A tryptophan marks this site on a bacterial RidA family protein, heading a loop that continues through a proline and a pair of glycines. Nearby runs a helix rich in charged side chains.

Target: MKSNRRKFLTKSSVVAAAVALPAAANAQTAAGSKPVKRVHWPGGKAPEKPPLFSGIVTFNNMVFIAGIGAHFKGDIKAHTTHVLDEIEKRLVSVGSSMDKVLKVNVYLNDLKDYAAMNEAYRGRFGGQPPVRTTIAAAGGIPGDSLVEIDCIAAL

Starting binder, an 80-residue minibinder: DPEVREAQRRFLRIVAPDGKGAFTDGELLIRGLRRDPRSPRELREARELARFLARNSRSPVLRRIFAELYDAVSRVLREQ

Folding the sequences together gives this model.
């Protein structure tokens, strides 16, 4: 079986890239701009005890926004508007924007709300909207929320 | 809008200069500015940028938040 040459080339390219090849130079250059994970704490100060999860994380030029729900009595349109408003504030607070969102996950308490959620959702991400997944969560959404939304954005 | 984007960048450079915070309401910003004071010149610039953003952002939610942040900076500035 001669596939060992391909396996050897894979192993060799790792070693050779470290020594001589432009791909190794690009990898070394990329290592010089090493990946940076940053947590963006509310108000700029980490809590005294580590929280269960972070609300805003950046990794290089990507922004990750934790799921946001609505914790007040209201209908699905009020909840969807609130959640998207909170996402927009968070994105801008770290140098992103709604038009830079790449992916959205929508979690509904009940799939019957799909059409009304879309009415409040439409247009909020501009003319080039992100990819989206929408599901109804078995057992509901935490905190009596009708909808929870998270997203990933570019900087 | 390039002017709005530039104002956002300049505002963030003053209120979150090391990229370590998210200031999504006026109380968070007041607490942050009290903990890590800025010069009166920096606060006056941040206030003017927040006012510009409150008037010129197309998003209604951004207009509301930057008005709130304007009030927050103004409050801290009066304390100096």
């Amino acid at each position: 079986m001669k596939s060992n040459r391909r396996k050897f080339l894979t192993k060799s390219s790792v070693v050779a890239a470290a020594v001589a090849l432009p791909a190794a130079a690009n990898a070394q250059t990329a290592a010089g701009s090493k990946p940076v994970k940053r947590v963006h704490w509310p108000g700029g100060k980490a809590p005294e005890k580590p929280p269960l999860f972070s609300g805003i994380v950046t990794f290089n030029n990507m922004v990750f926004i934790a799921g946001i729900g609505a914790h007040f009595k209201g209908d699905i349109k009020a909840h969807t508007t609130h959640v998207l408003d909170e996402i927009e504030k968070r994105l801008v607070s770290v140098g992103s924007s709604m038009d830079k969102v790449l992916k959205v996950n929508v979690y509904l308490n009940d799939l019957k709300d799909y059409a009304a959620m879309n009415e409040a959702y439409r247009g909020r991400f501009g003319g080039q909207p992100p990819v989206r997944t929408t599901i109804a969560a078995a057992g509901g959404i935490p905190g009596d929320s009708l909808v929870e939304i998270d997203c990933i954005a570019a900087l | 809008d390039p002017e709005v984007r530039e104002a956002q960048r300049r505002f963030l450079r003053i209120v979150a200069p090391d990229g370590k915070g998210a200031f999504t309401d006026g109380e968070l910003l007041i607490r942050g500015l009290r903990r890590d004071p800025r010069s009166p010149r920096e606060l006056r610039e941040a206030r003017e940028l927040a006012r510009f953003l409150a008037r010129n952002s197309r998003s209604p939610v951004l207009r509301r938040i930057f008005a709130e942040l304007y009030d927050a900076v103004s409050r801290v500035l009066r304390e100096q």

The binder lays a loop along the target's H40 to G43 and sets its fourth helix against the target's D85 to V92. Each round makes one substitution in the parent, the best design so far. Every structure here, and every gain, loss or tie, is computed rather than measured.

## Round 1: position 24

We begin with T to Y at position 24, where the binder's loop threonine rests on target K89 and R90. Under this substitution, predicted binding is better. The tyrosine keeps those neighbors and also reaches target P42, I56 and S93, so its ring probably fills space between the target's loop and helix that threonine cannot. Y24 is carried forward.

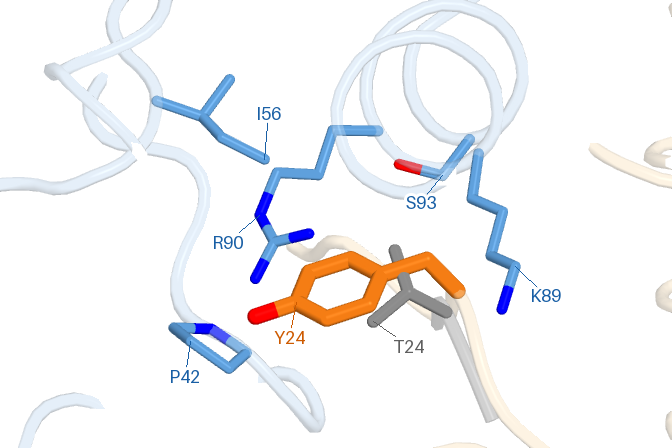
T to Y at position 24, old side chain gray and new orange, with target P42, I56, K89, R90 and S93 in blue. Here and below, any dashes link polar atoms that lie close in one sampled model; only those that persist from model to model count as bonds in the text.

## Round 2: position 16

A to Q at position 16 replaces a loop alanine with no steady target contact. The model expects binding to hold. The glutamine hydrogen-bonds to the backbone of target S93, while binder G21 gains a backbone bond to target H40 and binder D18 loses one to target R38. These changes may simply cancel, and the parent stays.

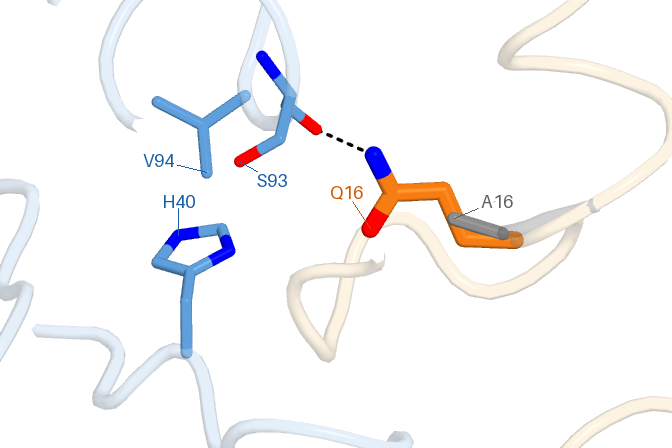
A to Q at position 16, with target H40, S93 and V94.

## Round 3: position 62

In the fourth helix, L to Y at position 62 replaces a leucine lying against target E88 and V92. Predicted binding worsens sharply. The variant cannot be placed on the target with confidence, so there are no new contacts to interpret. The ring may be too bulky for this spot.

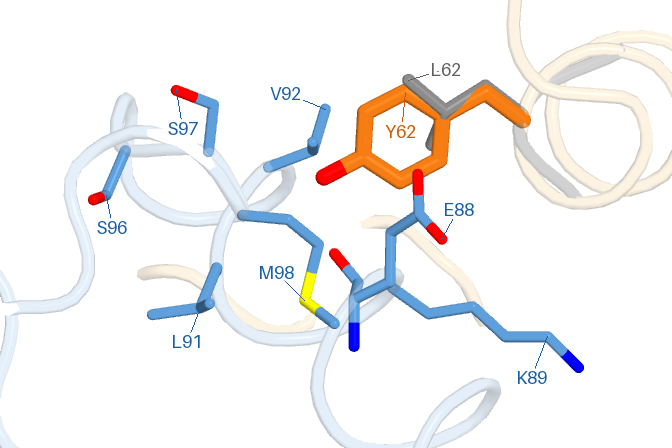
L to Y at position 62, overlaid on the parent's pose, with target E88, K89, L91 and V92.

## Round 4: position 20

K to A at position 20 trims a loop lysine whose backbone hydrogen-bonds to that of target W41. The variant's predicted binding parallels the parent's. Alanine makes the same bond, which suggests the lysine side chain adds little. The parent is kept.

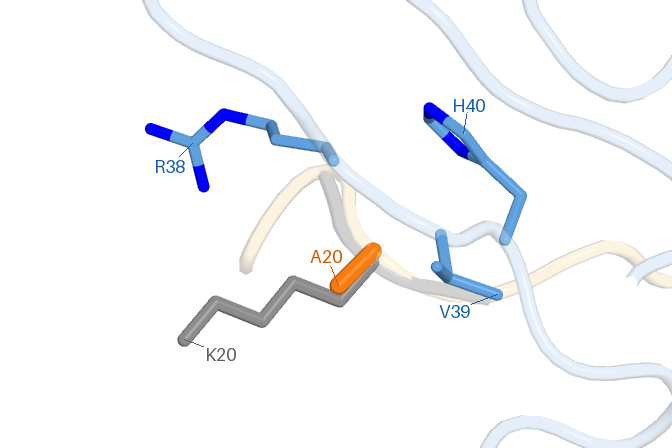
K to A at position 20, with target R38, V39 and H40.

## Round 5: position 23

F to Y at position 23 adds a hydroxyl to the loop phenylalanine that covers target G43 and G44. With this substitution, modelled binding is far worse. The ring leaves the glycines for target W41, P42, I56 and R90. Glycines expose flat backbone that suits an aromatic face, and the hydroxyl apparently upsets that arrangement.

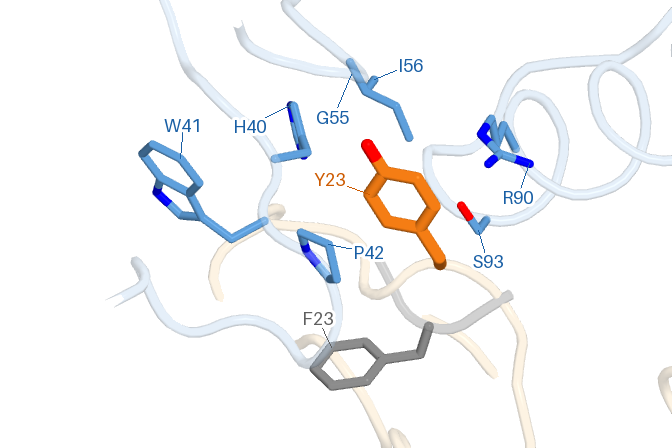
F to Y at position 23, with target W41, P42, I56 and R90.

## Round 6: position 62

L to N at position 62 puts a polar residue in place of the leucine on target E88 and V92. The model expects binding to fall steeply. Asparagine touches and hydrogen-bonds to E88 but gives up V92. Taken with the tyrosine result, this suggests the position needs a nonpolar side chain of about leucine's size.

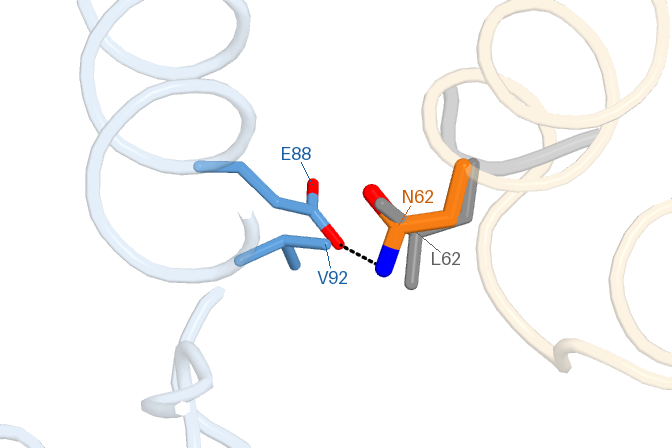
L to N at position 62, with target E88 and V92.

## Round 7: position 61

V to Y at position 61 enlarges a fourth-helix valine nestled against target D85, E88 and K89. Predicted binding deteriorates badly. The tyrosine keeps D85 and K89 and hydrogen-bonds to target E86, but it leaves E88, and binder R64 loses its salt bridge to D85. The ring probably disturbs the close fit between the helices.

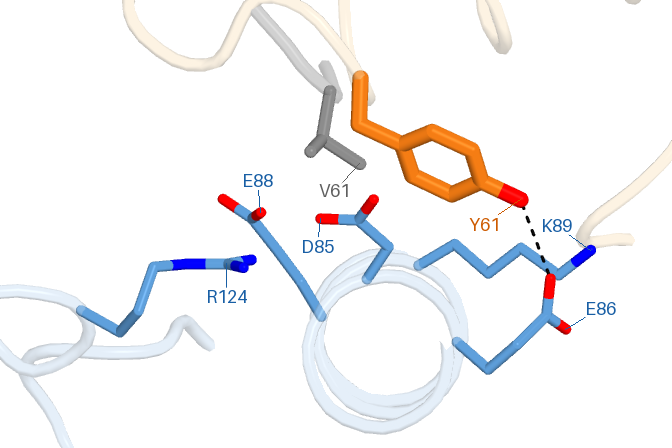
V to Y at position 61, with target D85, E86, E88 and K89.

## Round 8: position 24

Y to F at position 24 removes the hydroxyl from the tyrosine touching target P42, I56, K89, R90 and S93. This variant matches the parent in predicted binding. Phenylalanine keeps all those neighbors except S93, so the ring itself seems to supply the benefit. Y24 stays.

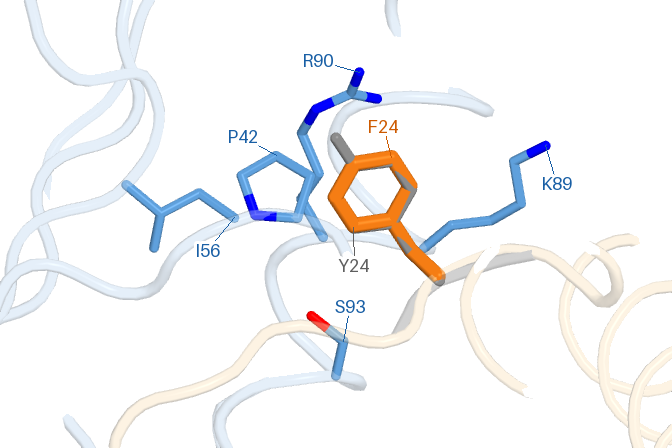
Y to F at position 24, with target P42, I56, K89, R90 and S93.

## Round 9: position 12

In the first helix, L to M at position 12 replaces a leucine resting on target S93. Under this change, predicted binding is worse. Methionine lies against target V94 and G95 instead. The branched leucine may sit more snugly at the end of the target helix than a longer, flexible chain does.

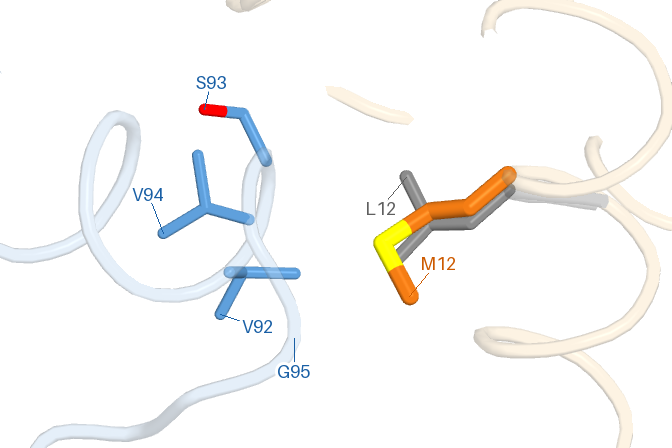
L to M at position 12, with target S93, V94 and G95.

## Round 10: position 28

L to D at position 28 puts a charge in the second helix, where leucine covers target P42 and G43. The model expects binding to fall. Aspartate keeps only P42. Binder F23 also moves from the target's glycines to S93, and binder K20 loses its backbone bond to target W41. The leucine probably supports the binder's loop as well as touching the target.

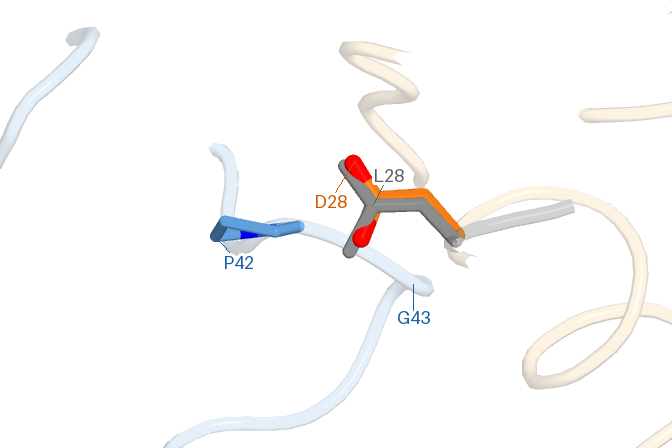
L to D at position 28, with target P42 and G43.

## Round 11: position 65

I to Y at position 65 replaces a fourth-helix isoleucine lying on target K89. Predicted binding improves. The tyrosine rests on the same lysine, and binder Y24 loses touch with target S93, so the contacts alone do not explain the gain. A broad ring may cover the lysine's hydrocarbon stem better. Y65 joins Y24 in the parent.

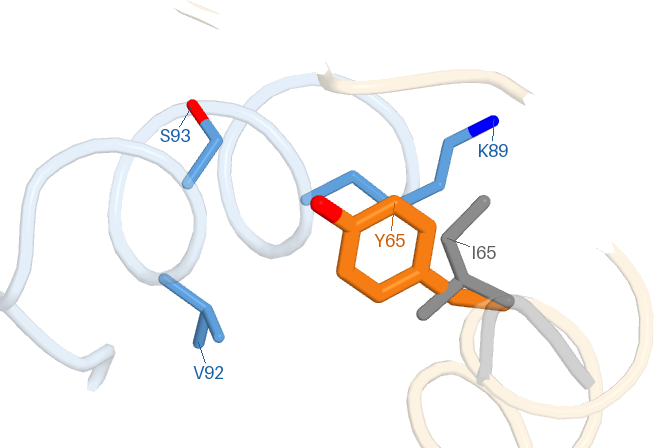
I to Y at position 65, with target K89, V92 and S93.

## Round 12: position 28

L to F at position 28 swaps the leucine on target P42 and G43 for a ring. The variant is predicted to underperform the parent. Phenylalanine keeps both neighbors, but binder Y24 loses target K89 as binder V61 picks it up. Binder R64 loses its salt bridge, and binder K20 nears the like-charged target R38. Extra bulk seems to unsettle the interface, so both size and polarity appear to matter here.

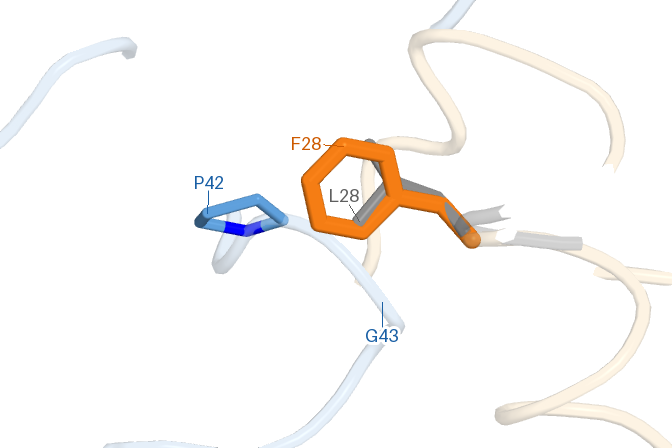
L to F at position 28, with target P42 and G43.

## Round 13: position 20

K to H at position 20 revisits the lysine whose backbone pairs with target W41. Under this substitution, predicted binding is essentially unaffected. Histidine keeps that bond and both touches and hydrogen-bonds to target R38, while binder R35 approaches the like-charged target K45. The added contacts apparently bring no net benefit, and K20 stays.

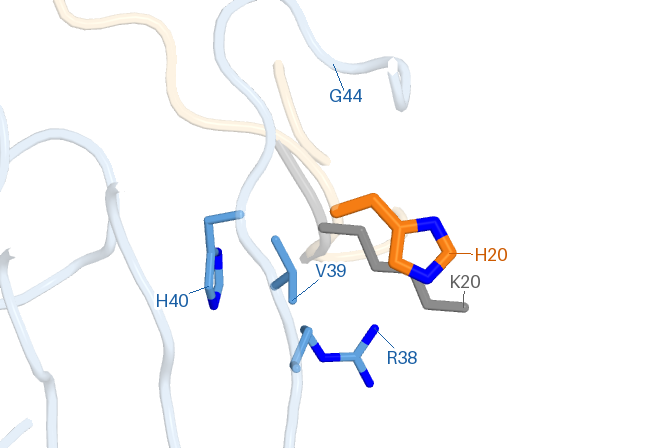
K to H at position 20, with target R38, V39, H40 and G44.

## Round 14: position 23

F to W at position 23 enlarges the ring over target G43 and G44. The model expects binding to drop. Tryptophan stays on both glycines, and the binder's loop trades backbone bonds just as in round 2, which was neutral. The contacts therefore leave the loss unexplained, though with the tyrosine result it suggests a preference for a plain phenyl ring.

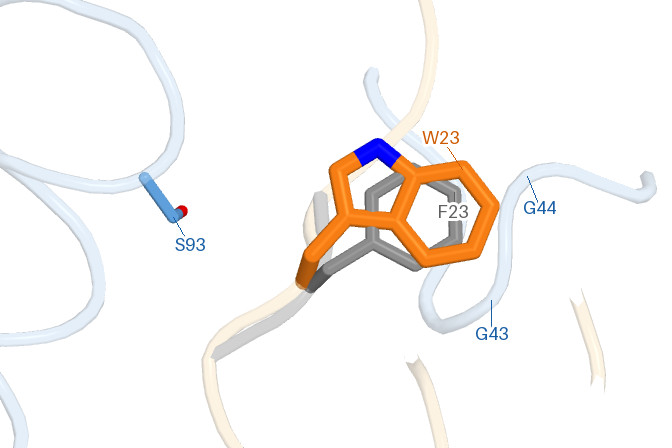
F to W at position 23, with target G43, G44 and S93.

## Round 15: position 24

Y to E at position 24 replaces the ring that now spans target P42, I56, K89 and R90. Predicted binding weakens. Glutamate lies against R90 and forms a salt bridge with it, but abandons the rest. Binder V61 picks up target K89, and binder R5 nears the like-charged target K100. Charge pairing seems a poor trade for the broad packing that tyrosine or phenylalanine provides.

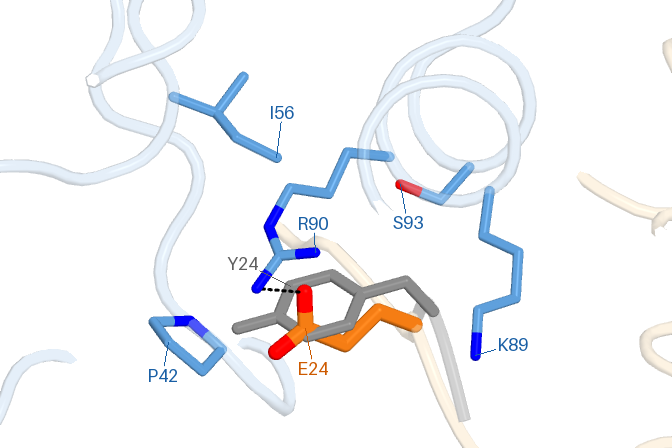
Y to E at position 24, with target P42, I56, K89, R90 and S93.

## Round 16: position 20

K to E at position 20 reverses the charge of the residue backbone-bonded to target W41. The variant keeps pace with the parent in predicted binding. Glutamate only grazes target R38 and H40, and the W41 bond no longer appears. With alanine and histidine also neutral, this position looks permissive. The parent is unchanged.

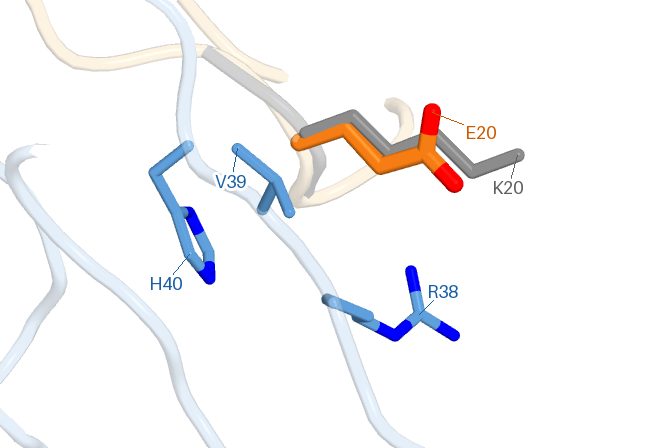
K to E at position 20, with target R38, V39 and H40.

## Round 17: position 61

V to L at position 61 lengthens the valine, which in this parent touches target D85 and E88. With leucine, modelled binding is far worse. The binder shifts, placing the leucine on target D85, E86 and K89. Binder Q8, L12 and F23 find new contacts at target V92, G95 and S93, respectively, but L12 leaves S93, and binder D18 and G19 lose their backbone bonds to target R38 and H40. As with tyrosine, there seems to be no room for more than valine.

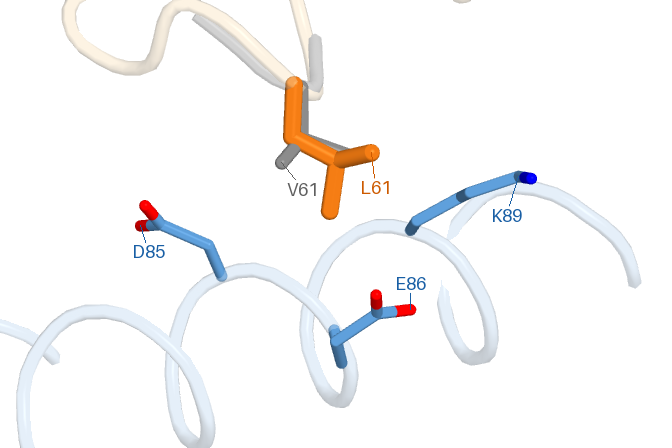
V to L at position 61, the old binder overlaid on the new pose, with target D85, E86 and K89.

## Round 18: position 18

D to N at position 18 neutralizes a loop aspartate with a backbone hydrogen bond to target R38. The model expects binding to stay about level. Asparagine keeps the bond, though binder K20 loses its own to target W41. The charge appears dispensable, and the parent stands.

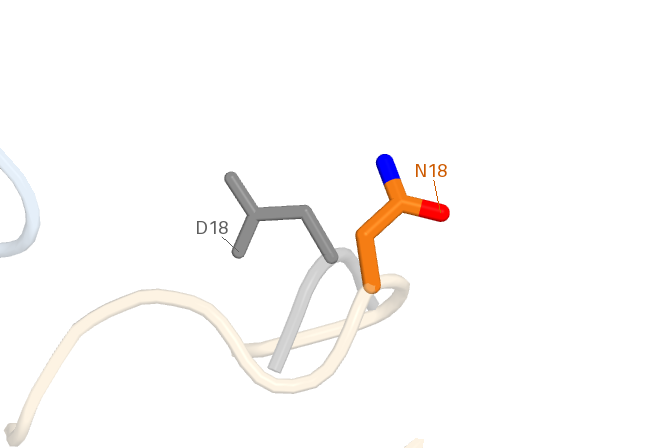
D to N at position 18.

## What the target wants

The best design combines T to Y at position 24 with I to Y at position 65. Its interface is modelled with confidence, and it is predicted to bind far better than the starting binder.

Final binder: DPEVREAQRRFLRIVAPDGKGAFYDGELLIRGLRRDPRSPRELREARELARFLARNSRSPVLRRYFAELYDAVSRVLREQ

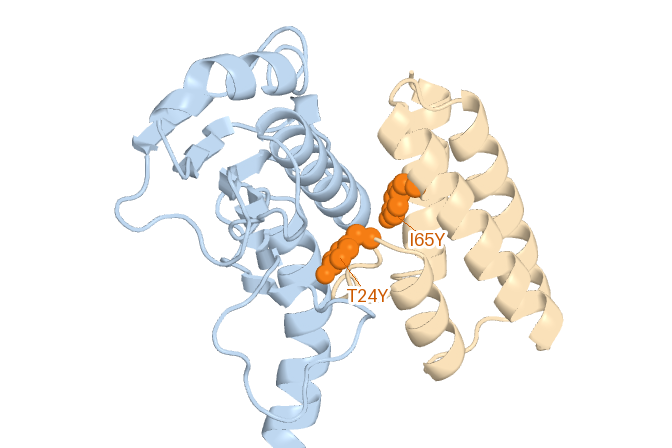
The final complex, target pale blue and binder pale orange, with the side chains that differ from the start as orange spheres.

The predictions favor a binder that holds both the target's W41 loop and its neighboring helix. On the loop side, they favor phenylalanine at binder position 23 over the target's glycines, leucine at 28 on target P42 and G43, and tyrosine or phenylalanine at 24 reaching across to target K89 and R90. Binder residues 18 to 22 attach largely through backbone hydrogen bonds, and the side chains tried at 16, 18 and 20 make little difference.

Along the target helix, the predictions favor a compact valine at binder position 61, leucines at 12 and 62, and tyrosine at 65 over target K89. Binder R35, S59, R64 and F66 complete the interface but remain untested. They disfavor extra bulk at 23, 28, 61 and 62, methionine at 12, and trading nonpolar packing for a polar or charged group at 24, 28 or 62, even where that brings a new hydrogen bond or salt bridge.